Designing a minibinder against a Marinitoga ferritin family protein

The target was a ferritin family protein from Marinitoga, with the sequence: MKKGIIGILNYALAKEIEGREFYKMKMESLSNQELKQIFHSLANMEQGHVEYIKRLIERYENDESLIVEFEESEENIFEKRELEEITGGTVSNMTLDLTVLKMGYMIEDDFMKFYLKAAESVDNKEAKELFLKLAKWEEHHRDTLYDYYKILSDEYWTNMNFTPLY

Its binding site was a largely helical surface on which aromatic and aliphatic side chains lay among lysines and acidic residues. The starting design, a 78-residue minibinder, met this surface with its second and third helices and had the sequence: SLEDLQDLINAIEDILKDLNPEDKEDALFLLRYASSTRKAYEELSDSDDDSFKEFAKFSIEQAEKMLELFLEALERSR

Backbone model:
């Protein structure tokens, strides 16, 4: 049981590290400045998850409780942003940013499903609650990326459909 | 399956040199992701707890979906 949970946590750590690096990499390649800031914040949140999971691994290896408070000080910059702030780009910028948003969505959806399955796989109540909480955070990230994708996608279609024919 | 995941890895590796720089970065990310998934599978599949074996199998299937979606996106962008 303990080796199984440690195995899941080590895999979670690897996923969070790769997610952090994806957002850092794409932050530099995105054309929309608001999306760059969103990805910068996502990279910072994934770094927070990396540090948190490292502490959980140490505590669990030392037979300590997994009741380590989630620091609810993780900033949710998405609550402070208007979804319309990302509109107004050019068509070429939109297609690049749409591709990056879709990949971000896929990554976060994978993380959410990973944590949901991890919760199903453990009998320890503390571990189960931990994984469900992490799944909720990744679900929020996924849904936010989808919202931005939809807004930008709708703007792209509007530009293509309403362009005068001359 | 682990064999299906390896087939997808090989498919991405076969086209890697032909990808533009941005697609190549995404491909390399997905190859690292798949490698981590295989490692986790090896560590968890030997468990005598069926739930951890099922978790490992699920993780392989998720990696397959990620790589399949990437390959599909490349074909559509041509």
């Amino acid at each position: 049981m303990k080796k199984g949970i440690i195995g899941i946590l080590n895999y979670a750590l690897a996923k969070e590290i790769e997610g952090r690096e994806f957002y850092k990499m794409k932050m530099e390649s995105l054309s929309n400045q608001e999306l760059k800031q969103i990805f910068h914040s996502l990279a910072n949140m994934e770094q927070g998850h990396v540090e948190y999971i490292k502490r959980l691994i140490e505590r669990y290896e030392n037979d300590e409780s997994l009741i380590v408070e989630f620091e609810e000080s993780e900033e949710n910059i998405f609550e402070k942003r208007e979804l319309e702030e990302i509109t107004g780009g050019t068509v070429s910028n939109m297609t690049l940013d749409l591709t990056v948003l879709k990949m971000g969505y896929m990554i976060e959806d994978d993380f959410m499903k990973f944590y949901l399955k991890a919760a199903e796989s453990v009998d320890n109540k503390e571990a189960k609650e931990l994984f469900l909480k992490l799944a909720k955070w990744e679900e929020h990230h996924r849904d936010t990326l989808y919202d931005y994708y939809k807004i930008l996608s709708d703007e792209y279609w509007t530009n293509m459909n309403f362009t005068p024919l001359y | 399956s682990l064999e299906d995941l390896q087939d997808l890895i090989n498919a991405i590796e076969d086209i890697l040199k032909d990808l533009n720089p941005e697609d190549k970065e995404d491909a390399l990310f997905l190859l690292r992701y798949a490698s981590s998934t295989r490692k986790a599978y090896e560590e968890l599949s030997d468990s005598d707890d069926d739930s951890f074996k099922e978790f490992a199998k699920f993780s392989i299937e998720q990696a397959e979906k990620m790589l399949e979606l990437f390959l599909e996106a490349l074909e559509r962008s041509r």

All structures were computed, and every effect on binding was a prediction drawn from them rather than a measurement. Each variant was made from the running best, initially the starting design.

1. T37Y/F52R replaced Thr37 of helix 2, which hydrogen-bonded to target Tyr11, and Phe52 of helix 3, which lay against target Met1, Gly4, Ile8, Ser121 and Val122. The variant was predicted to bind far less strongly than the running best and was discarded. It could not be placed reliably on the target. Crowding at Tyr11 or a charge in a mostly nonpolar patch could have been responsible.

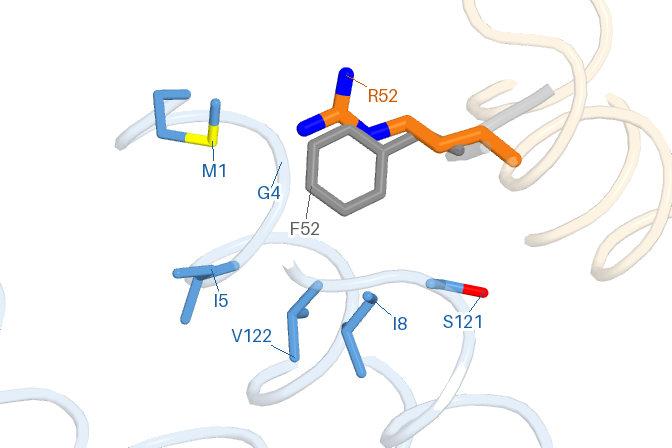
F52R, with the old side chain in gray, the new in orange, and target residues including Met1, Ile8 and Val122 in blue. Dashes in these pictures mark polar contacts in a single prediction; the text counts only contacts that most of the models share.

2. D26L/L44T altered binder Asp26, which formed a salt bridge with target Lys26 and touched Met103, and binder Leu44, which rested on target Gly7. Set against the running best, its modelled binding was far inferior, and it was dropped. No dependable bound arrangement emerged, so the loss of a charge pair could not be distinguished from the effect of threonine, a poor helix former.

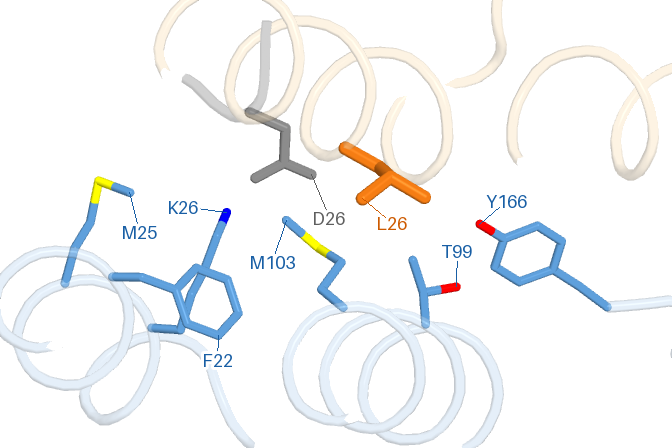
D26L beside target Phe22, Met25, Lys26 and Met103.

3. Y33M removed a helix 2 tyrosine that hydrogen-bonded to target Lys15 and Asp110. With it in place, the binder was predicted to outbind the running best, and the replacement was carried forward. Methionine lay against target Lys15, Glu18 and Phe111. A nonpolar side chain may have suited the hydrocarbon stems of these charged residues better than a phenol whose hydrogen bonds competed with water.

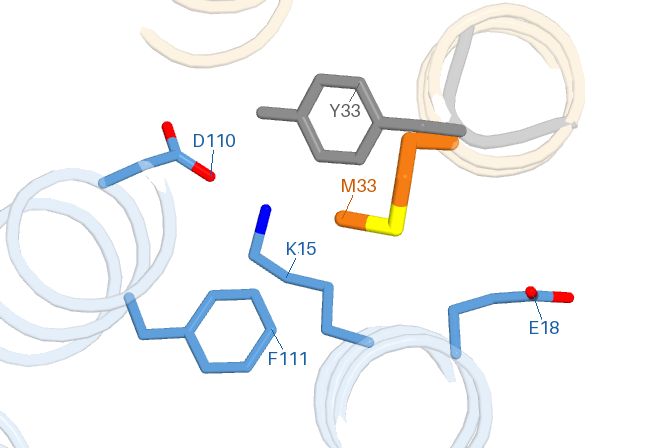
Y33M among target Lys15, Glu18, Asp110 and Phe111.

4. E25Q/F29Y changed binder Glu25, which touched target Met25 and paired with Lys26, and binder Phe29, seated among target Glu18, Phe22, Met103 and Ile107. The computed hold on the target became tighter, and both replacements were kept. Gln25 exchanged the salt bridge for a hydrogen bond, Tyr29 retained the ring's neighbors, and binder Met66 reached target Asp110. A hydroxyl may have suited this patch's polar edge, but neither replacement could be credited alone.

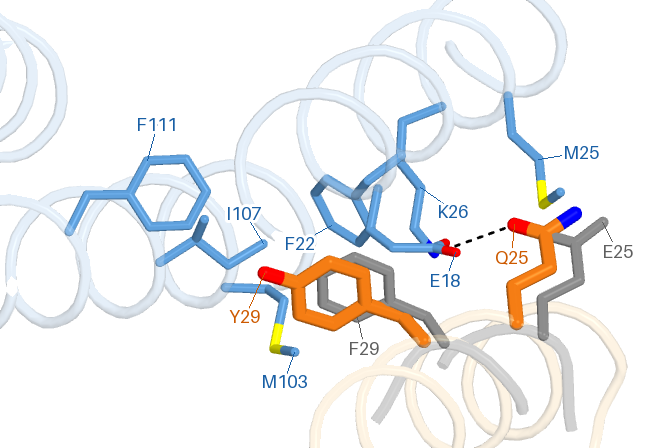
E25Q/F29Y with target Glu18, Phe22, Met25, Lys26, Met103 and Ile107.

5. M33I revisited binder Met33, which now lay along target Lys15 and Glu18. In predicted binding, it left the binder on par with the running best, and methionine stayed. Isoleucine touched the same residues, consistent with a position that accepted either aliphatic shape. Binder Arg32 lost its salt bridge to target Glu18 at no evident cost.

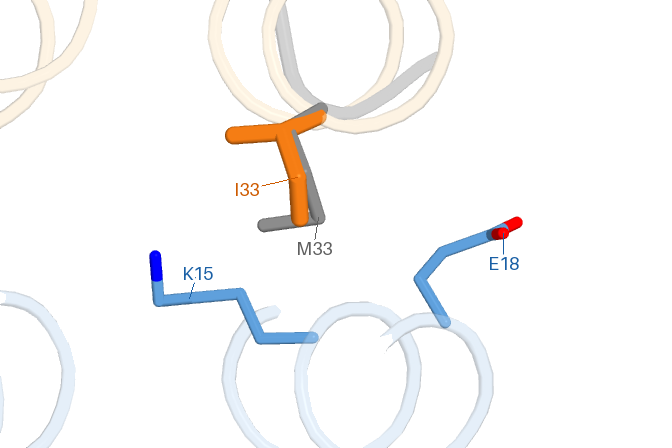
M33I next to target Lys15 and Glu18.

6. L44F enlarged Leu44, late in helix 2, whose contact at this stage was target Gly4. The variant was expected to bind about as strongly as the running best and was not retained. The ring spread over target Gly4, Gly7 and Ile8. Glycines leave a shallow surface on a helix, which leucine perhaps already covered adequately.

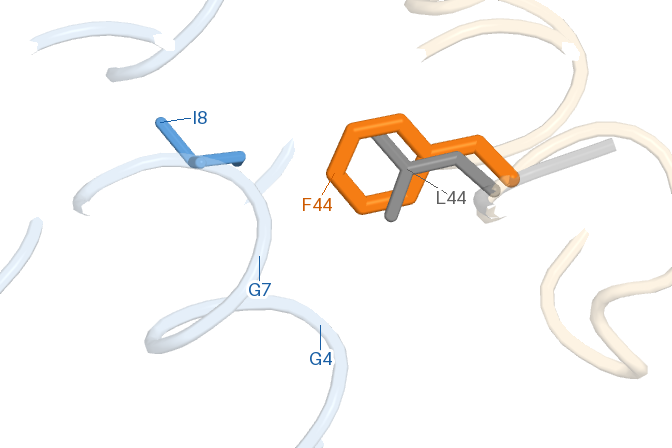
L44F opposite target Gly4, Gly7 and Ile8.

7. D26L/S59Y replaced binder Asp26, the partner of target Lys26, and Ser59 of helix 3, which touched target Tyr11. Compared with the running best, its predicted binding was greatly inferior, and it was set aside. Leu26 met target Phe22 and Met103 but lost the salt bridge, while Tyr59 reached target Tyr11, Lys15 and Phe114 and hydrogen-bonded to Asp110. Binder Tyr29 and Leu30 both left target Met103. The missing charge, or a bulky ring prying the helices apart, may have outweighed the new contacts.

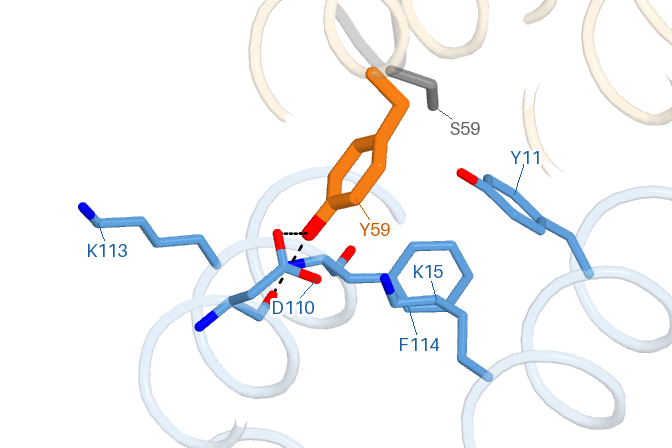
S59Y among target Tyr11, Lys15, Asp110 and Phe114.

8. S47N changed a serine in the loop between binder helices 2 and 3 that had no persistent contact with the target. With asparagine in place, the modelled binder appeared to outbind the running best, and the replacement was adopted. Asn47 only grazed target Gly4, but binder Leu44 gained contact with target Gly7 and Ile8. The benefit may have been indirect, with the loop settling the end of helix 2.

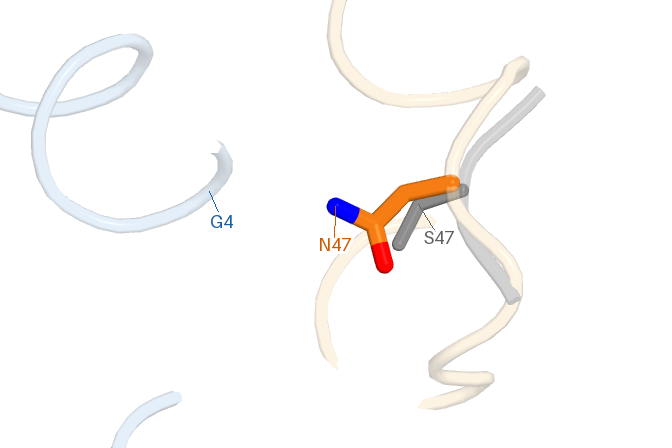
S47N near target Gly4.

9. F52I reduced binder Phe52, then resting against target Met1, Gly4, Ile8 and Val122. The predicted hold was neither appreciably tighter nor looser, so phenylalanine remained. Isoleucine kept only Met1 and Gly4, and binder Leu44 parted from target Ile8. A new hydrogen bond from binder Ser51 to the backbone of target Ser121 possibly offset these losses.

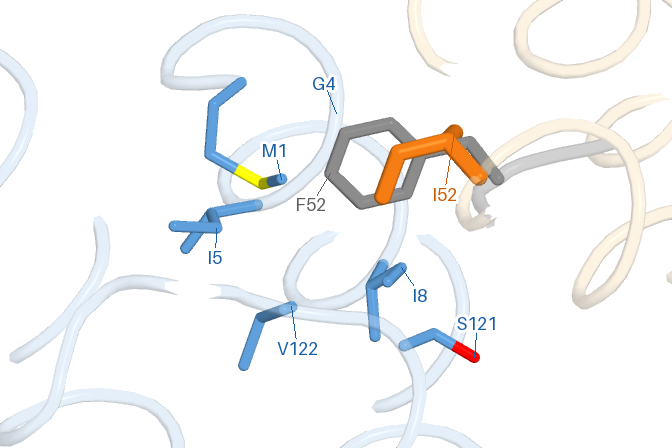
F52I with target Met1, Gly4, Ile8, Ser121 and Val122.

10. E54D shortened a helix 3 glutamate that only brushed target Lys117. In terms of computed binding, it put the binder level with the running best and was not carried forward. Aspartate formed a salt bridge with Lys117, but such a pair at the rim of an interface probably gained little over interaction with water.

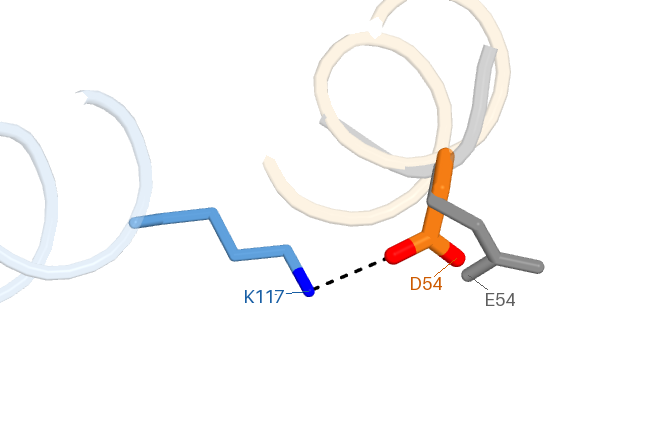
E54D beside target Lys117.

11. E22P replaced Glu22, early in helix 2, which engaged target Lys26 through a backbone hydrogen bond and a salt bridge, hydrogen-bonded to Ser29 and touched Leu96. The variant was predicted to bind much less strongly than the running best and was rejected. Proline made no lasting contact and the binder shifted, its Gln25 losing the hydrogen bond to target Lys26 and its Asp26 and Tyr29 leaving target Met103. The rigid ring likely disrupted a polar anchor for this end of the helix.

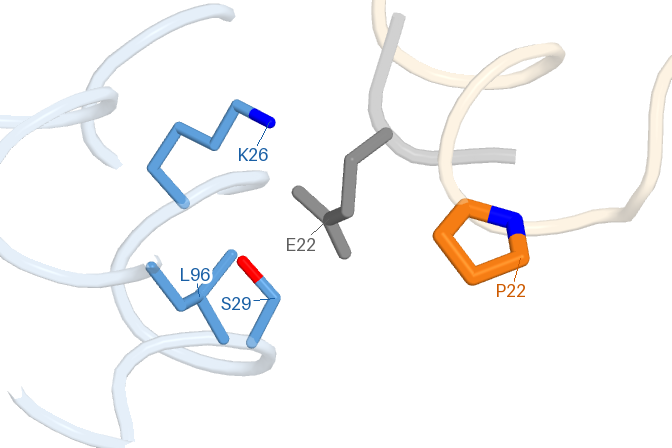
E22P with target Lys26, Ser29 and Leu96.

12. L30F placed a ring at Leu30 of helix 2, which leaned on target Met103. Against the running best, its modelled binding was essentially indistinguishable, and leucine was kept. Phenylalanine found no further partner. Binder Glu22 and Tyr29 lost touch with target Leu96 and Met103, respectively, and binder Gln25 lost its hydrogen bond, suggesting that the bulk was accommodated by small rearrangements.

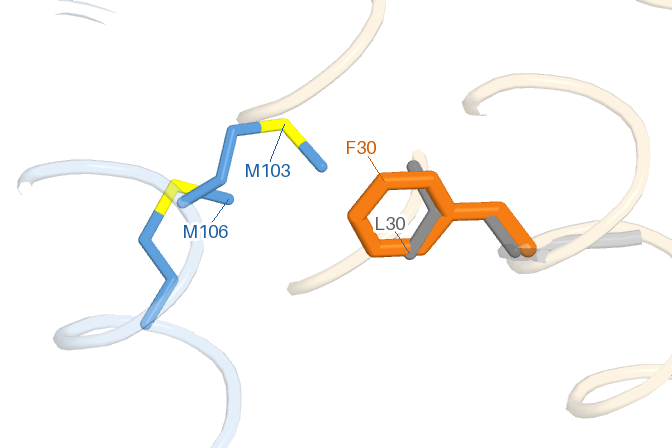
L30F near target Met103 and Met106.

13. F55R substituted Phe55 of helix 3, which sat among target Ile8, Tyr11, Phe114, Lys117, Ala118 and Ser121. With arginine there, the binder was predicted to underperform the running best by a wide margin, and the variant was abandoned. Its position on the target was too uncertain to assign contacts. A positive charge was probably ill suited to a largely hydrophobic pocket bordered by lysine.

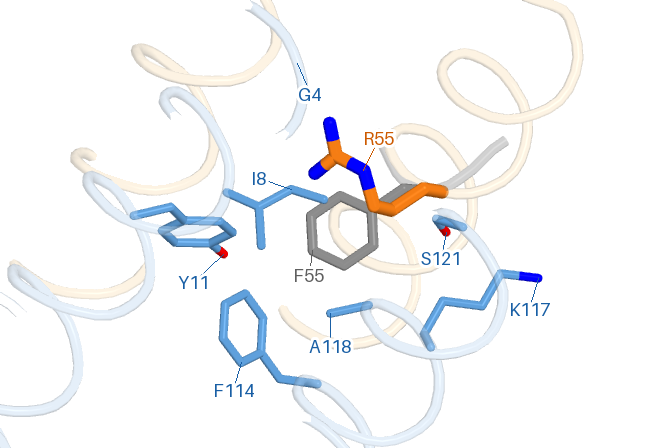
F55R, overlaid on the earlier design's pose, with target Ile8, Tyr11, Phe114 and Lys117.

14. L28T changed Leu28, a helix 2 residue that did not consistently meet the target. The computed hold was about unchanged, and the running best stood. Threonine likewise stayed clear of the target, which presumably explained the lack of effect.

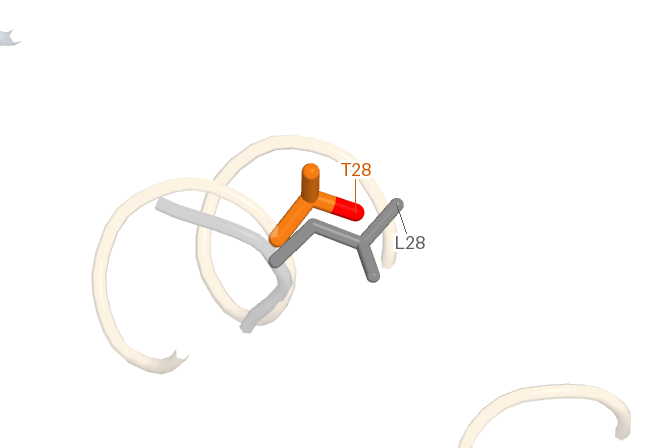
L28T on the binder, with no target residue near enough to be drawn.

15. E22N returned to binder Glu22 and its contacts with target Lys26, Ser29 and Leu96. In expected binding, it made the binder comparable to the running best, and glutamate stayed. Asparagine lost the salt bridge and the bond to Ser29, yet still touched Leu96 and hydrogen-bonded to Lys26 through both backbone and side chain. Together with E22P, this implied that backbone geometry and hydrogen bonding mattered more than charge.

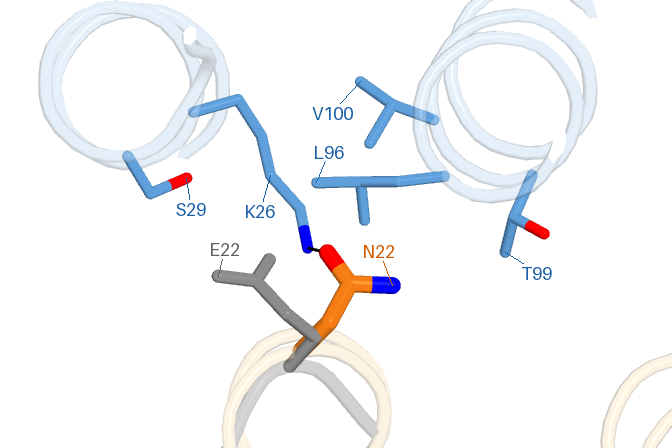
E22N with target Lys26, Ser29 and Leu96.

16. Q62R replaced a helix 3 glutamine in marginal contact with target Asp110 and Lys113. The variant was predicted to bind roughly as strongly as the running best and was not adopted. Arginine formed a salt bridge with Asp110 but also approached the positive Lys113, so attraction and repulsion may have cancelled.

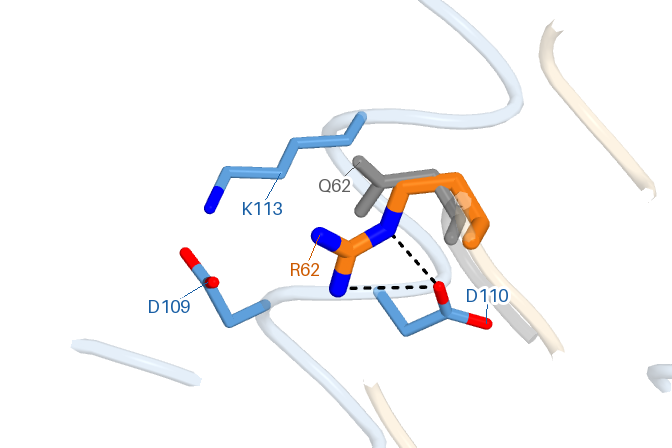
Q62R near target Asp109, Asp110 and Lys113.

17. F52I/M66L changed binder Phe52, against target Met1, Gly4, Ile8 and Val122, together with Met66 of helix 3, which spanned target Met106, Ile107 and Asp110. Set beside the running best, its computed binding was much the same, and neither replacement was kept. Ile52 again held only Met1 and Gly4, and Leu66 only Met106. Compensation may have come from binder Asp49 meeting target Met1 and binder Ser51 again bonding to the backbone of target Ser121.

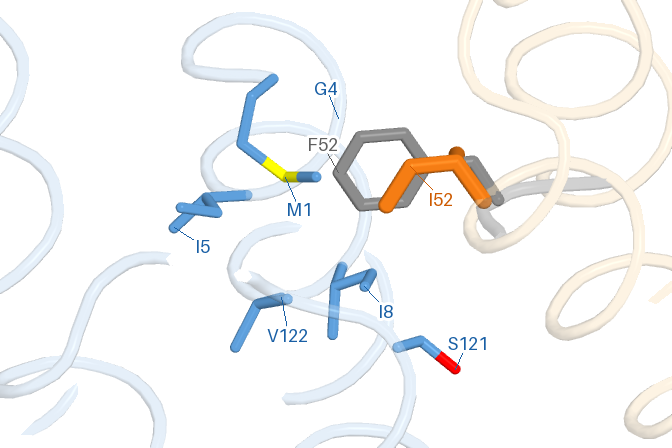
F52I alongside target Met1, Gly4, Ile8 and Val122.

18. F55L put an aliphatic residue in place of binder Phe55, in the pocket formed by target Ile8, Tyr11, Phe114 and their neighbors. With leucine in place, the binder was predicted to match the running best, which was retained. Leucine preserved the pocket contacts except Tyr11. Binder Asp46 gained a salt bridge to target Lys3, while binder Leu44 and Met66 left target Ile8 and Asp110, respectively. Given F55R, the pocket seemed to require hydrophobicity more than aromaticity.

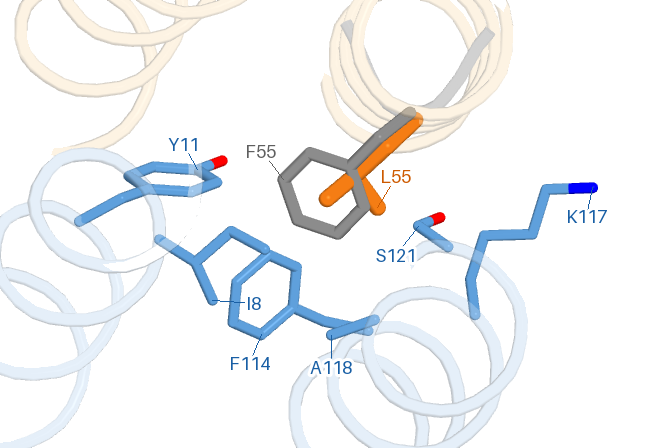
F55L among target Ile8, Tyr11, Phe114, Lys117, Ala118 and Ser121.

The best design overall was variant 8, carrying E25Q/F29Y/Y33M/S47N. It was predicted to bind far better than the starting design, through a confidently modelled interface, and its sequence was: SLEDLQDLINAIEDILKDLNPEDKQDALYLLRMASSTRKAYEELSDNDDDSFKEFAKFSIEQAEKMLELFLEALERSR

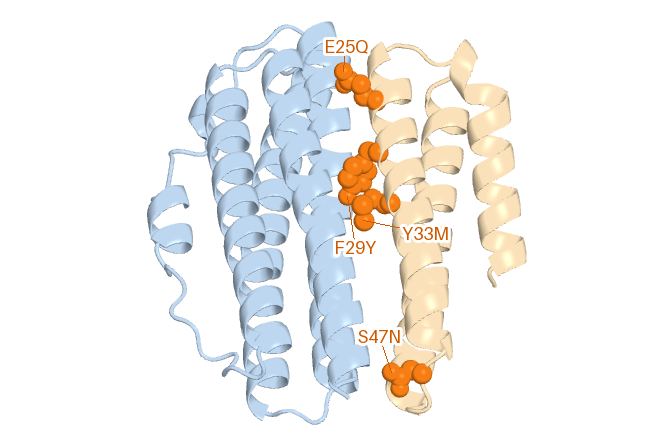
The final complex, with the target in pale blue, the binder in pale orange, and side chains differing from the start as orange spheres.

Taken together, the predictions favored a hydrophobic face on two binder helices, with a polar anchor at one end. On helix 3, position 55 suited phenylalanine or leucine in the pocket around target Ile8 and Phe114, while positions 52 and 66 tolerated other nonpolar side chains. On helix 2, they favored methionine or isoleucine over tyrosine at position 33, against target Lys15 and Glu18, and tyrosine at 29, beside target Phe22 and Met103, in combination with glutamine at 25. Leucine sufficed at 30 and 44, and asparagine was preferred to serine at loop position 47. The anchor surrounded target Lys26 with binder Gln25, Asp26 and a hydrogen-bonding residue at 22, either glutamate or asparagine.

The predictions argued against proline at binder position 22 and arginine at 55. D26L, T37Y, L44T, F52R and S59Y also warranted caution, although each appeared only in paired replacements and none could be blamed individually. Larger rings at 30 and 44 and added salt bridges from 54 and 62 brought no predicted gain in binding.